# Binder design against an archaeal JAB domain-containing protein

Target sequence: MRAIENSEIDSNQVCQNITRGEYQEDEVINSLRILGIQGRWDEVWNVSHALGVEISWIQDAEGTVFVDLGSSGEVRLSAPIGAVLPFRLWIHTHPWTAYWSFTDRTALRNFAGLLEVAIVLGNDHWKRSRCRLKMGEKLPDGIEDPLNMWTEEEIQNYPVISEVTV

Starting minibinder: EPYSDEQVNGLQIFVLRFRYARREGDDDLPPDSQTLAAIEFIDQFGADIVIRFLIREYGLPEEEAREIVEDLLRLRR

In silico complex, binder last:
């Protein structure tokens, strides 16, 4: 377990600073990193919305988190050179609705067996997919599209009470 | 930048897979679409360019960069 991040982030203040244009990109990236580690995903979405861009948050096998800022309608999953495979969790944001876009489905195909869990955040809900393919495994007989290794799971609402464990 | 995003991403993924294989022993990893993109990087620009890219842009030791490109060239067959 790598729940060692205890920093207090005031996401409302982060969003206000962004709206005022009074922020540094690296400080916002660090806030997003911490919020994601703490499981405060509705706040990750709020910061993404204030920035006006989709964001990508990915955690590697050693617990290291990498955050990338995208555009208003897209963020690509890229693999930072310093990361250690497999990736445990990828979280990215959408402007409103949590669904797997064409770009997202391409990422899921490309990272099957390299990424264990993917989450897409919407404004008041989120959606998860878990990969059945483990690192080093071949696709099972009869599976030609790696996308088929990813689960279809129900939409989840953001929790009313969240546990702050790092 | 003359390199495509797919080529760069494929090369990045292959570096991580190479390091994983070394860490876990000599287990062969199945090639994937990212491996193919990394090979296309070499096919278009040449091995020397890709080695320099790995050293300069990613900070890899020269020996590791050469081993990575050698492995990609073996997988091209």
């Amino acid at each position: 377990m790598r729940a060692i991040e205890n920093s207090e982030i005031d996401s409302n203040q982060v969003c206000q600073n962004i709206t005022r244009g009074e922020y540094q990109e690296d400080e916002v990236i660090n806030s997003l990193r911490i919020l994601g580690i703490q499981g405060r995903w509705d706040e990750v979405w709020n910061v993404s919305h204030a920035l006006g861009v989709e964001i990508s948050w990915i955690q590697d096998a050693e617990g290291t988190v990498f955050v990338d800022l995208g555009s208003s309608g897209e963020v690509r999953l890229s693999a930072p050179i310093g990361a250690v495979l497999p990736f445990r969790l990828w979280i990215h944001t959408h402007p409103w609705t949590a669904y797997w876009s064409f770009t997202d489905r391409t990422a899921l195909r490309n990272f099957a067996g390299l990424l264990e869990v993917a989450i897409v955040l919407g404004n008041d809900h989120w959606k998860r997919s878990r990969c059945r393919l483990k690192m080093g495994e071949k696709l099972p007989d009869g599976i030609e599209d790696p996308l088929n290794m990813w689960t279809e799971e129900e939409i989840q609402n953001y929790p009313v009470i969240s546990e702050v464990t790092v | 930048e003359p390199y495509s995003d797919e080529q760069v991403n494929g090369l990045q993924i292959f570096v991580l897979r190479f390091r994983y294989a070394r860490r876990e022993g000599d287990d062969d990893l199945p090639p994937d679409s990212q491996t193919l993109a990394a090979i296309e990087f070499i096919d278009q620009f040449g091995a020397d360019i890709v080695i320099r890219f790995l050293i300069r842009e990613y900070g890899l030791p020269e020996e590791e960069a050469r081993e990575i490109v050698e492995d990609l060239l073996r997988l091209r067959r």

All structures and outcomes here are computed predictions, with no affinity measured.

## Around the target's Ile81

Problem. How does the binder fare with Glu1Pro + Tyr58Lys, at its N-terminus and in helix 3?

Solution. Predicted binding improves, and this variant becomes the working design. Position 1 makes no steady contact either way. Tyr58 rests on the target's Ile81, whereas lysine only grazes it and binder Leu60 moves into contact. Binder Gln12 and Gln34 gain hydrogen bonds to the target backbone at Ala79 and Asn110, which may outweigh some packing lost elsewhere.

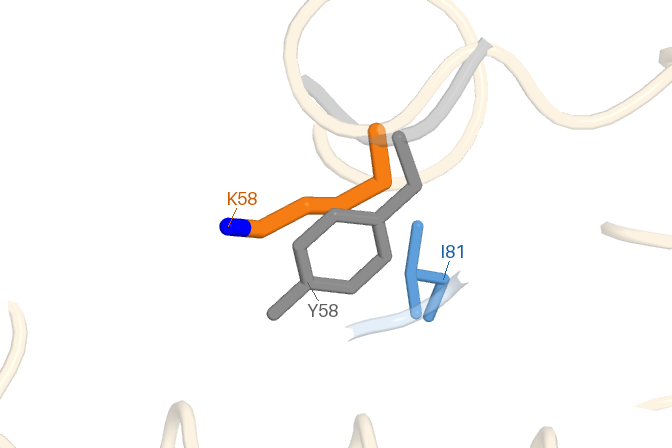
Tyr58Lys beside Ile81, with the old side chain gray, the new one orange and target residues blue. Each close-up shows one of several predicted models, with close polar atoms joined by dashes; the text follows the consensus of the predictions, so the two can differ.

Problem. What follows from Gln12Asp + Arg17Val, both in helix 1?

Solution. The variant falls far behind in the prediction. Asp12 forms a salt bridge with the target's Arg76 but gives up glutamine's contacts with Ala79 and Ile81. Short Val17 loses arginine's packing on target Leu114, and the binder shifts. The new charge pair apparently cannot compensate.

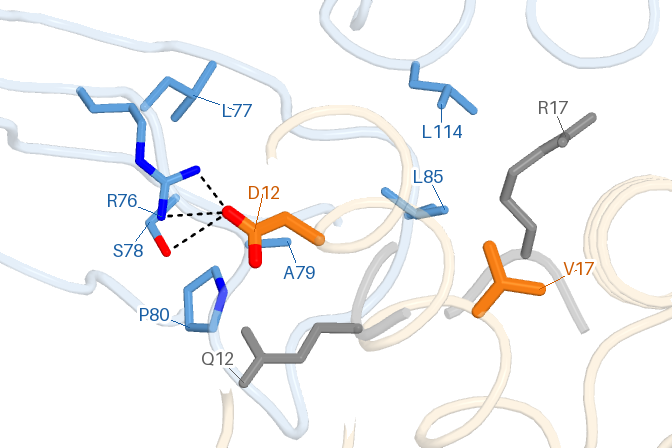
Gln12Asp + Arg17Val with target Arg76, Ala79, Leu85 and Leu114.

Problem. What do Glu6Lys + Leu16Glu do in the same helix?

Solution. They are predicted to weaken binding greatly, and no reliable complex emerges. Glu6 has no steady partner, but Leu16 nestles against the target's Ile81, Ala83 and Leu85. Burying a carboxylate among these nonpolar residues is the likelier cause.

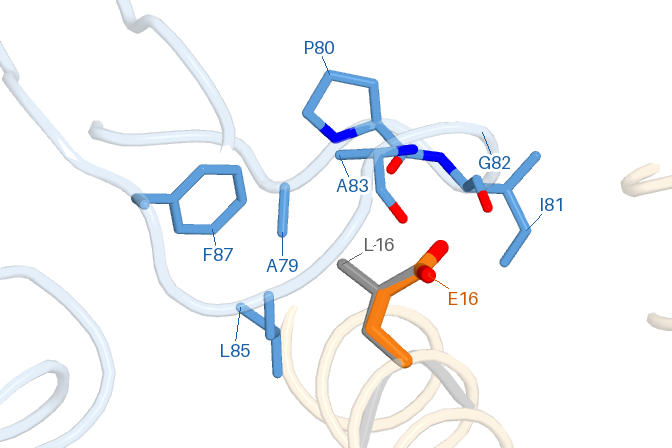
Leu16Glu, overlaid on the working design's pose, near target Ile81, Ala83 and Leu85.

Problem. How does helix 1 respond to Leu16Phe + Arg23Met?

Solution. Predicted binding drops sharply, leaving the binder's placement uncertain. Phenylalanine is nonpolar but may be too bulky for leucine's site. Methionine cannot donate the hydrogen bond that Arg23 gives the backbone of target Leu85. Either could be responsible.

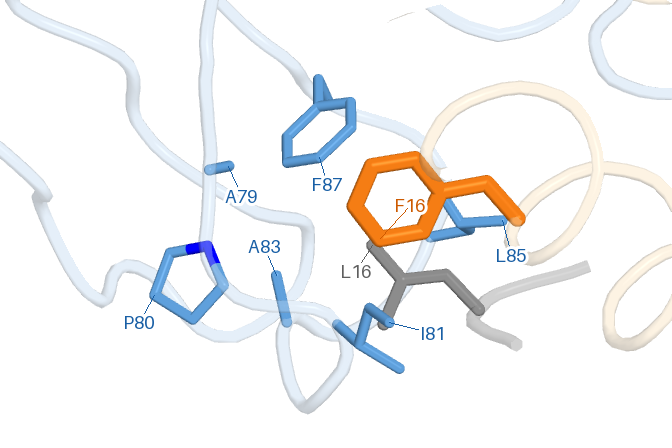
Leu16Phe among target Ile81, Ala83, Leu85 and Phe87.

Problem. What about Ile13Leu + Arg19Ile in helix 1 with Lys58Trp in helix 3?

Solution. This variant is far inferior by the score and has no dependable pose. Leucine reshapes a side chain that fits against the target's Ala79 and Phe111. Ile19 cannot supply arginine's hydrogen bond to the backbone of target Ile81, and tryptophan adds bulk nearby. Their effects cannot be separated.

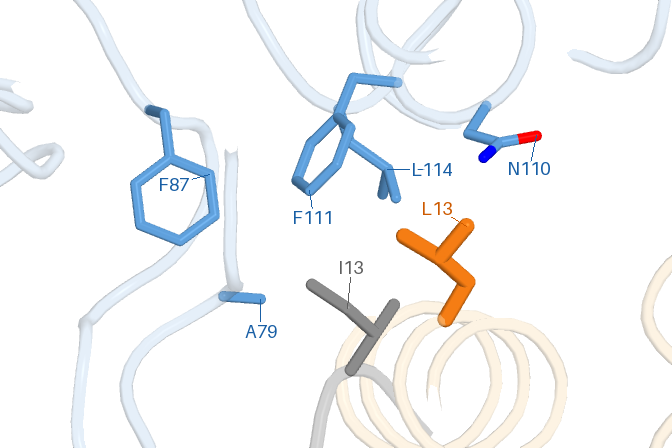
Ile13Leu with target Ala79, Phe87 and Phe111.

## Along the target's Ser78 to Ile81 stretch

Problem. What results from Asn9Gln + Gln12Ile in helix 1 with Asp71Ala in helix 4?

Solution. The variant comes out ahead in the prediction and becomes the working design. Gln9 keeps asparagine's hydrogen bond to the backbone of target Ala79 and also reaches Ser78. Ile12 trades a hydrogen bond for nonpolar packing across Ala79 and Ile81, and binder Lys58 now settles on Ile81 too. Position 71 stays clear of the target, so better coverage of this loop is the plausible explanation.

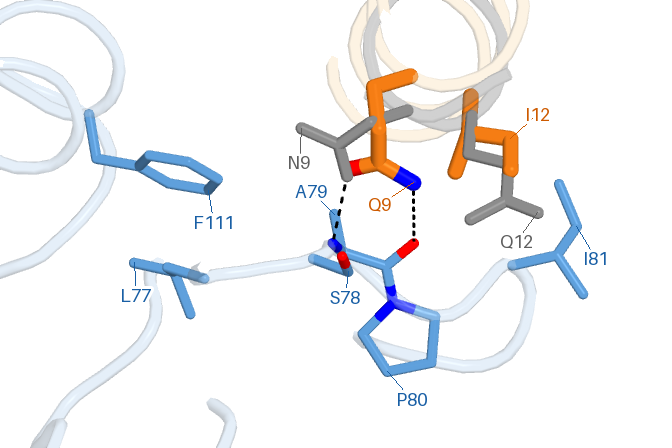
Asn9Gln + Gln12Ile with target Ser78, Ala79 and Ile81.

Problem. How does helix 1 fare with Ile12Thr + Arg17Ser?

Solution. Predicted binding is reduced. Threonine retains the target's Ile81 but loses Ala79, and binder Gln9 leaves Ser78 and Ala79 for Phe111. Serine merely brushes target Leu85 and Leu114, which the long arginine covers. Both smaller, polar replacements probably bury less nonpolar surface.

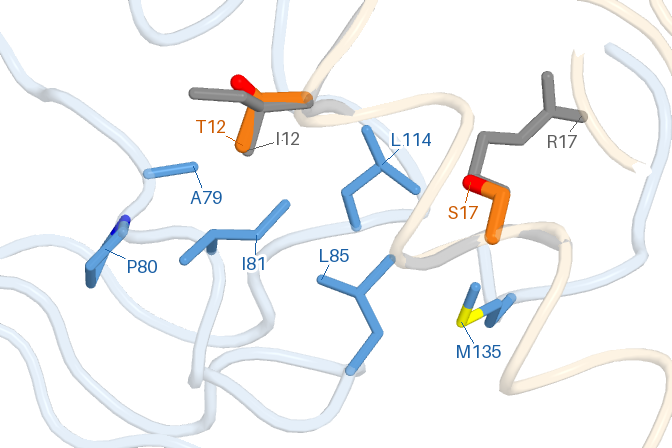
Ile12Thr + Arg17Ser with target Ala79, Ile81, Leu85 and Leu114.

Problem. What happens with Gln9Phe + Pro30Gln + Leu60Tyr, spanning helix 1 and two loops?

Solution. The prediction puts this variant far behind. Phe9 packs against target Asn110 and Phe111, abandoning Ser78 and the hydrogen bond to Ala79. Position 30 makes no steady contact. Tyr60 still meets target Ile81, but binder Val15 and Leu16 lose it, suggesting a looser hold on the loop.

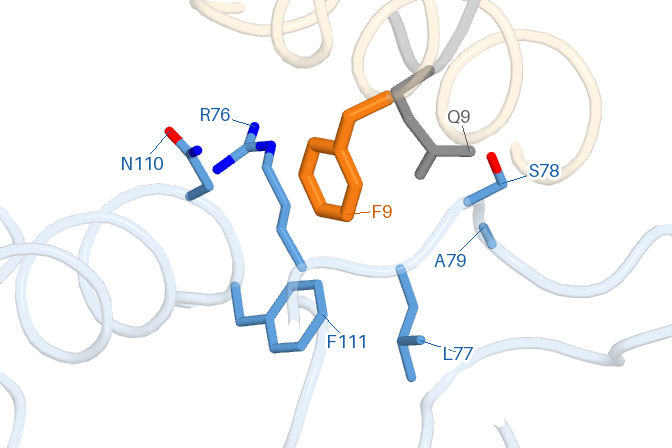
Gln9Phe with target Ser78, Ala79, Asn110 and Phe111.

Problem. What comes of Leu16Ile + Lys58Arg + Leu60Ala?

Solution. Predicted binding is much reduced, with no trustworthy arrangement of the chains. All three original residues touch the target's Ile81. Isoleucine branches closer to the backbone than leucine, arginine has a broader tip than lysine, and alanine has little reach. Together they may spoil the fit around Ile81.

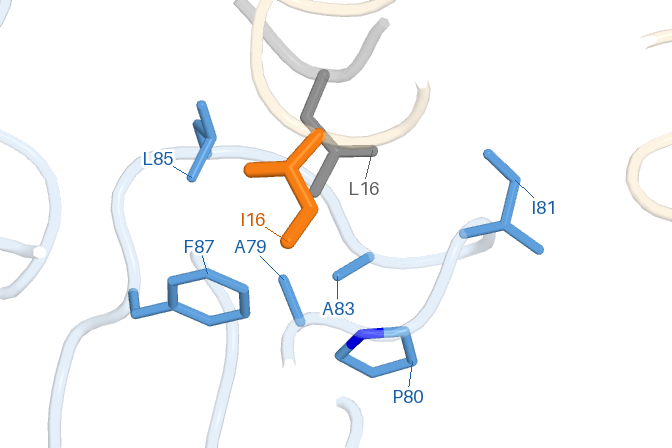
Leu16Ile, overlaid on the working design's pose, near target Ile81, Ala83 and Leu85.

Problem. How do the neighboring swaps Ile12Leu + Ile13Phe fare?

Solution. They are predicted to weaken binding markedly. Phe13 adds target Leu77, Ser78 and Phe87 to isoleucine's partners, Ala79 and Phe111. However, Leu12 now only skims Ala79 and Ile81, and binder Gln9, Arg17 and Lys58 each lose packing. The ring may prop its neighbors away from the target.

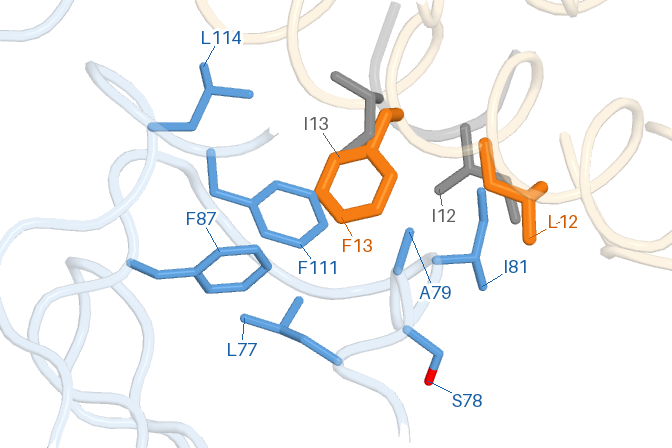
Ile12Leu + Ile13Phe with target Leu77, Ala79, Ile81, Phe87 and Phe111.

Problem. What is the effect of Ile12Met + Arg19Ile in helix 1 with Leu29Gln in a loop?

Solution. The variant is far inferior by the score, and its pose is unresolved. Leu29 has no steady target contact. Flexible methionine may cover target Ala79 and Ile81 less snugly than isoleucine, while Arg19Ile again removes a hydrogen bond donor for Ile81's backbone.

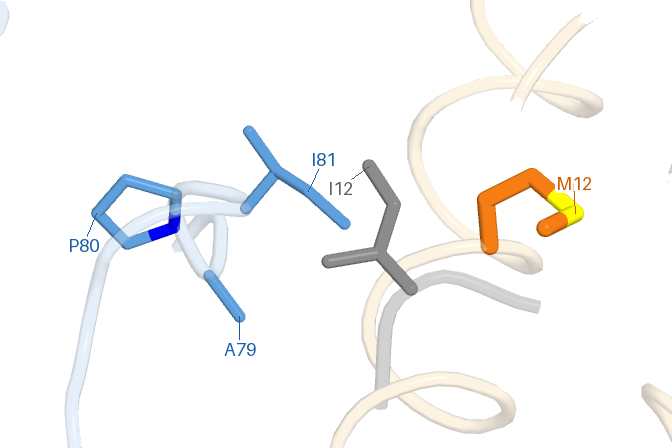
Ile12Met, overlaid on the working design's pose, near target Ala79, Pro80 and Ile81.

Problem. How do Gln9Trp + Ile13Leu, a helical turn apart, compare?

Solution. Predicted binding falls steeply, without a credible complex. Tryptophan may crowd the spot where Gln9 meets target Ser78 and Ala79. Leucine may fit Ala79 and Phe111 poorly, though this swap is never tested alone.

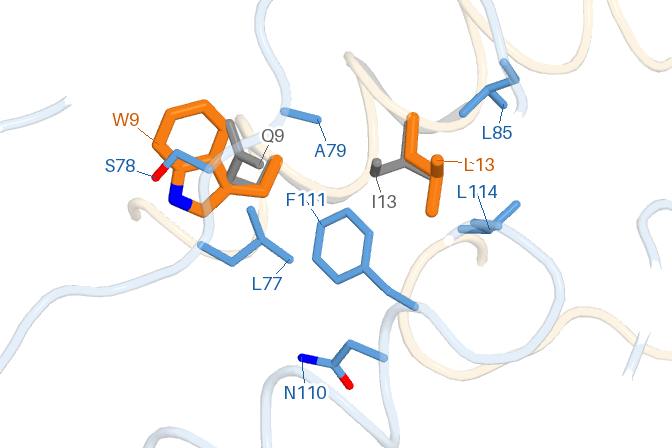
Gln9Trp + Ile13Leu, overlaid on the working design's pose, near target Ser78, Ala79 and Phe111.

## Near the target's Leu85

Problem. What do Arg17Tyr in helix 1 and Leu29Ser in a loop produce?

Solution. The variant lands far behind in the prediction, with no reliable placement. Arginine's flexible stem lies across target Leu85 and Leu114, where a rigid ring may not fit. Leu29 has no steady partner on the target, but replacing it could affect the binder's own fold.

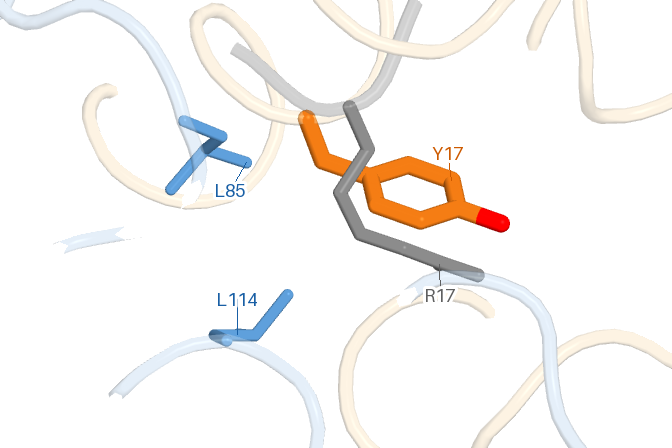
Arg17Tyr, overlaid on the working design's pose, near target Leu85 and Leu114.

Problem. What changes with Tyr20Glu in helix 1 and Pro30Ile in a loop?

Solution. These swaps are predicted to weaken binding. Tyr20 covers target Leu85 and Met135, whereas glutamate, a poor match for nonpolar surface, just grazes Leu85. Position 30 still makes no steady contact. Binder Gln9 and Arg23 lose their hydrogen bonds to the target backbone, and a new salt bridge from binder Asp5 to Arg76 seems insufficient compensation.

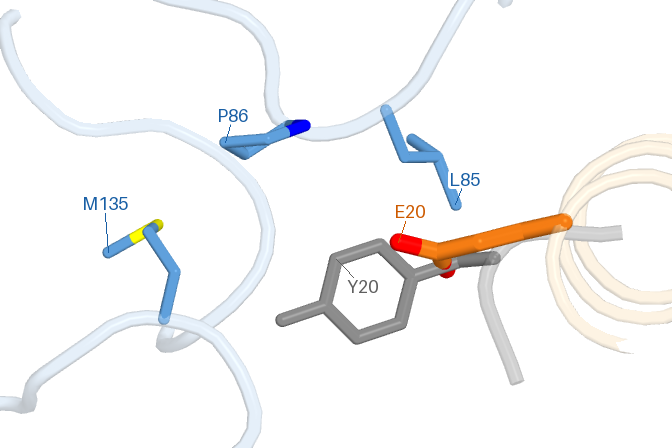
Tyr20Glu with target Leu85, Pro86 and Met135.

Problem. How does Leu16Val + Arg17Leu + Leu60Tyr fare?

Solution. Predicted binding is far weaker, and the pose becomes uncertain. Valine may be too short to span target Ile81, Ala83 and Leu85. Leucine lacks arginine's reach across Leu85 and Leu114, and Tyr60 adds bulk beside Ile81. No single swap can be blamed.

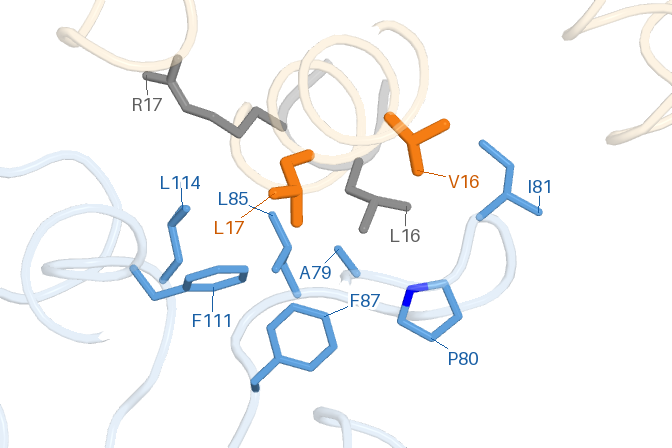
Leu16Val + Arg17Leu, overlaid on the working design's pose, near target Ile81, Leu85 and Leu114.

## Around the target's Asn110 and Phe111

Problem. What follows from Ile13Val in helix 1 and Ser33Pro in helix 2?

Solution. Predicted binding is essentially unchanged, so the working design stays. Valine loses target Ala79 but keeps Phe111, perhaps because it shares isoleucine's branching. Proline, like serine, only brushes target Asn110. Binder Asp5 gains a salt bridge to Arg76, which may offset the lost packing.

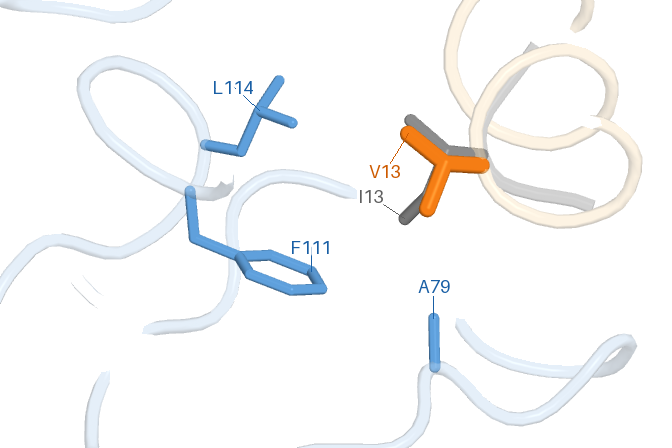
Ile13Val with target Ala79, Phe111 and Leu114.

Problem. What do Glu6Asp in helix 1 and Gln34Phe in helix 2 do?

Solution. They are predicted to strengthen binding, and both enter the working design. Asp6 forms a salt bridge with target Arg76, where glutamate has no steady contact. Phe34 extends glutamine's packing on target Asn110 to nonpolar Phe111 and Leu114. Binder Gln9 leaves Ser78 and Ala79 to hydrogen-bond with Arg76 and the Leu77 backbone, while Ile13 gains Phe87 and Ile12 loses Ala79. Both swaps plausibly contribute.

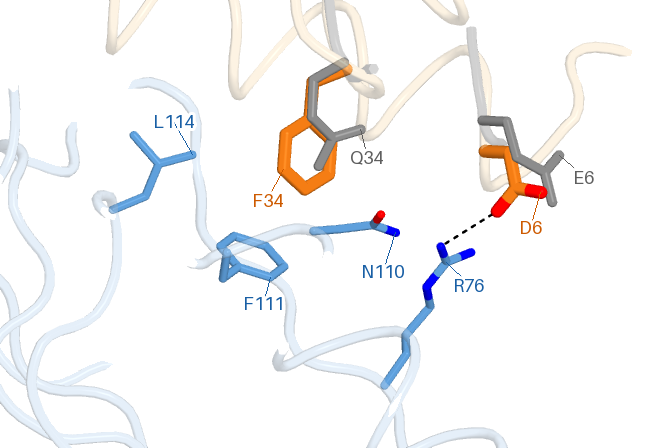
Glu6Asp + Gln34Phe with target Arg76, Asn110, Phe111 and Leu114.

Problem. How does this design respond to Leu16Phe + Arg17Tyr in helix 1?

Solution. The variant is far inferior by the score, with no dependable complex. The original side chains share target Leu85 and extend to Ile81, Ala83 and Leu114. Adjacent rings probably crowd this surface, consistent with the earlier variants carrying either swap.

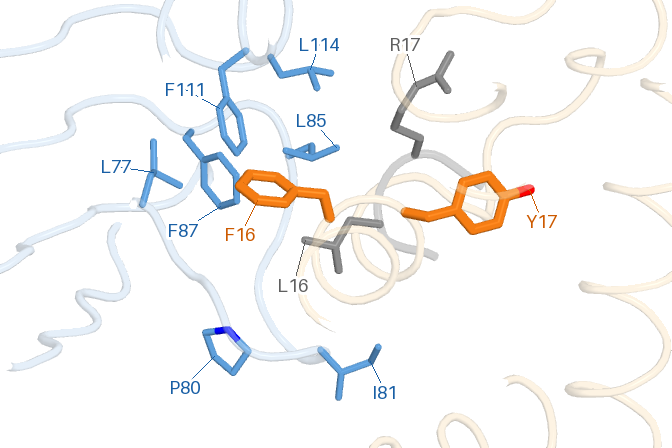
Leu16Phe + Arg17Tyr, overlaid on the working design's pose, near target Ile81, Leu85 and Leu114.

## What the target wants

The best design carries Glu1Pro + Glu6Asp + Asn9Gln + Gln12Ile + Gln34Phe + Tyr58Lys + Asp71Ala. It comes out far ahead of the start in the prediction, with a confidently modelled interface.

Final sequence: PPYSDDQVQGLIIFVLRFRYARREGDDDLPPDSFTLAAIEFIDQFGADIVIRFLIREKGLPEEEAREIVEALLRLRR

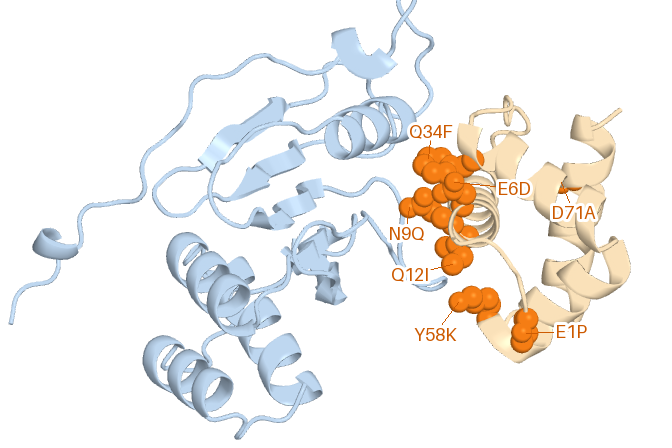
The final complex, with the target pale blue, the binder pale orange and side chains that differ from the start as orange spheres.

The predictions favor a helix laid along the target's largely nonpolar loop. Binder Ile12, Val15, Leu16, Lys58 and Leu60 surround target Ile81. Position 13 suits isoleucine, or perhaps valine, against target Phe111. Long Arg17 covers Leu85 and Leu114, aromatic Tyr20 meets Met135, and Phe34 lies across Asn110, Phe111 and Leu114.

The favored polar groups have specific partners: binder Asp6 and Gln9 engage target Arg76, while Arg19 and Arg23 donate hydrogen bonds to the target backbone at Ile81 and Leu85.

The predictions argue against replacing Leu16 or Arg17, putting rings at binder positions 9 or 13, introducing acids at 12 or 20, and removing the hydrogen bond donors at 19 and 23. Because every variant combines swaps, these preferences are inferences, best supported where a pattern recurs, as at positions 16 and 17.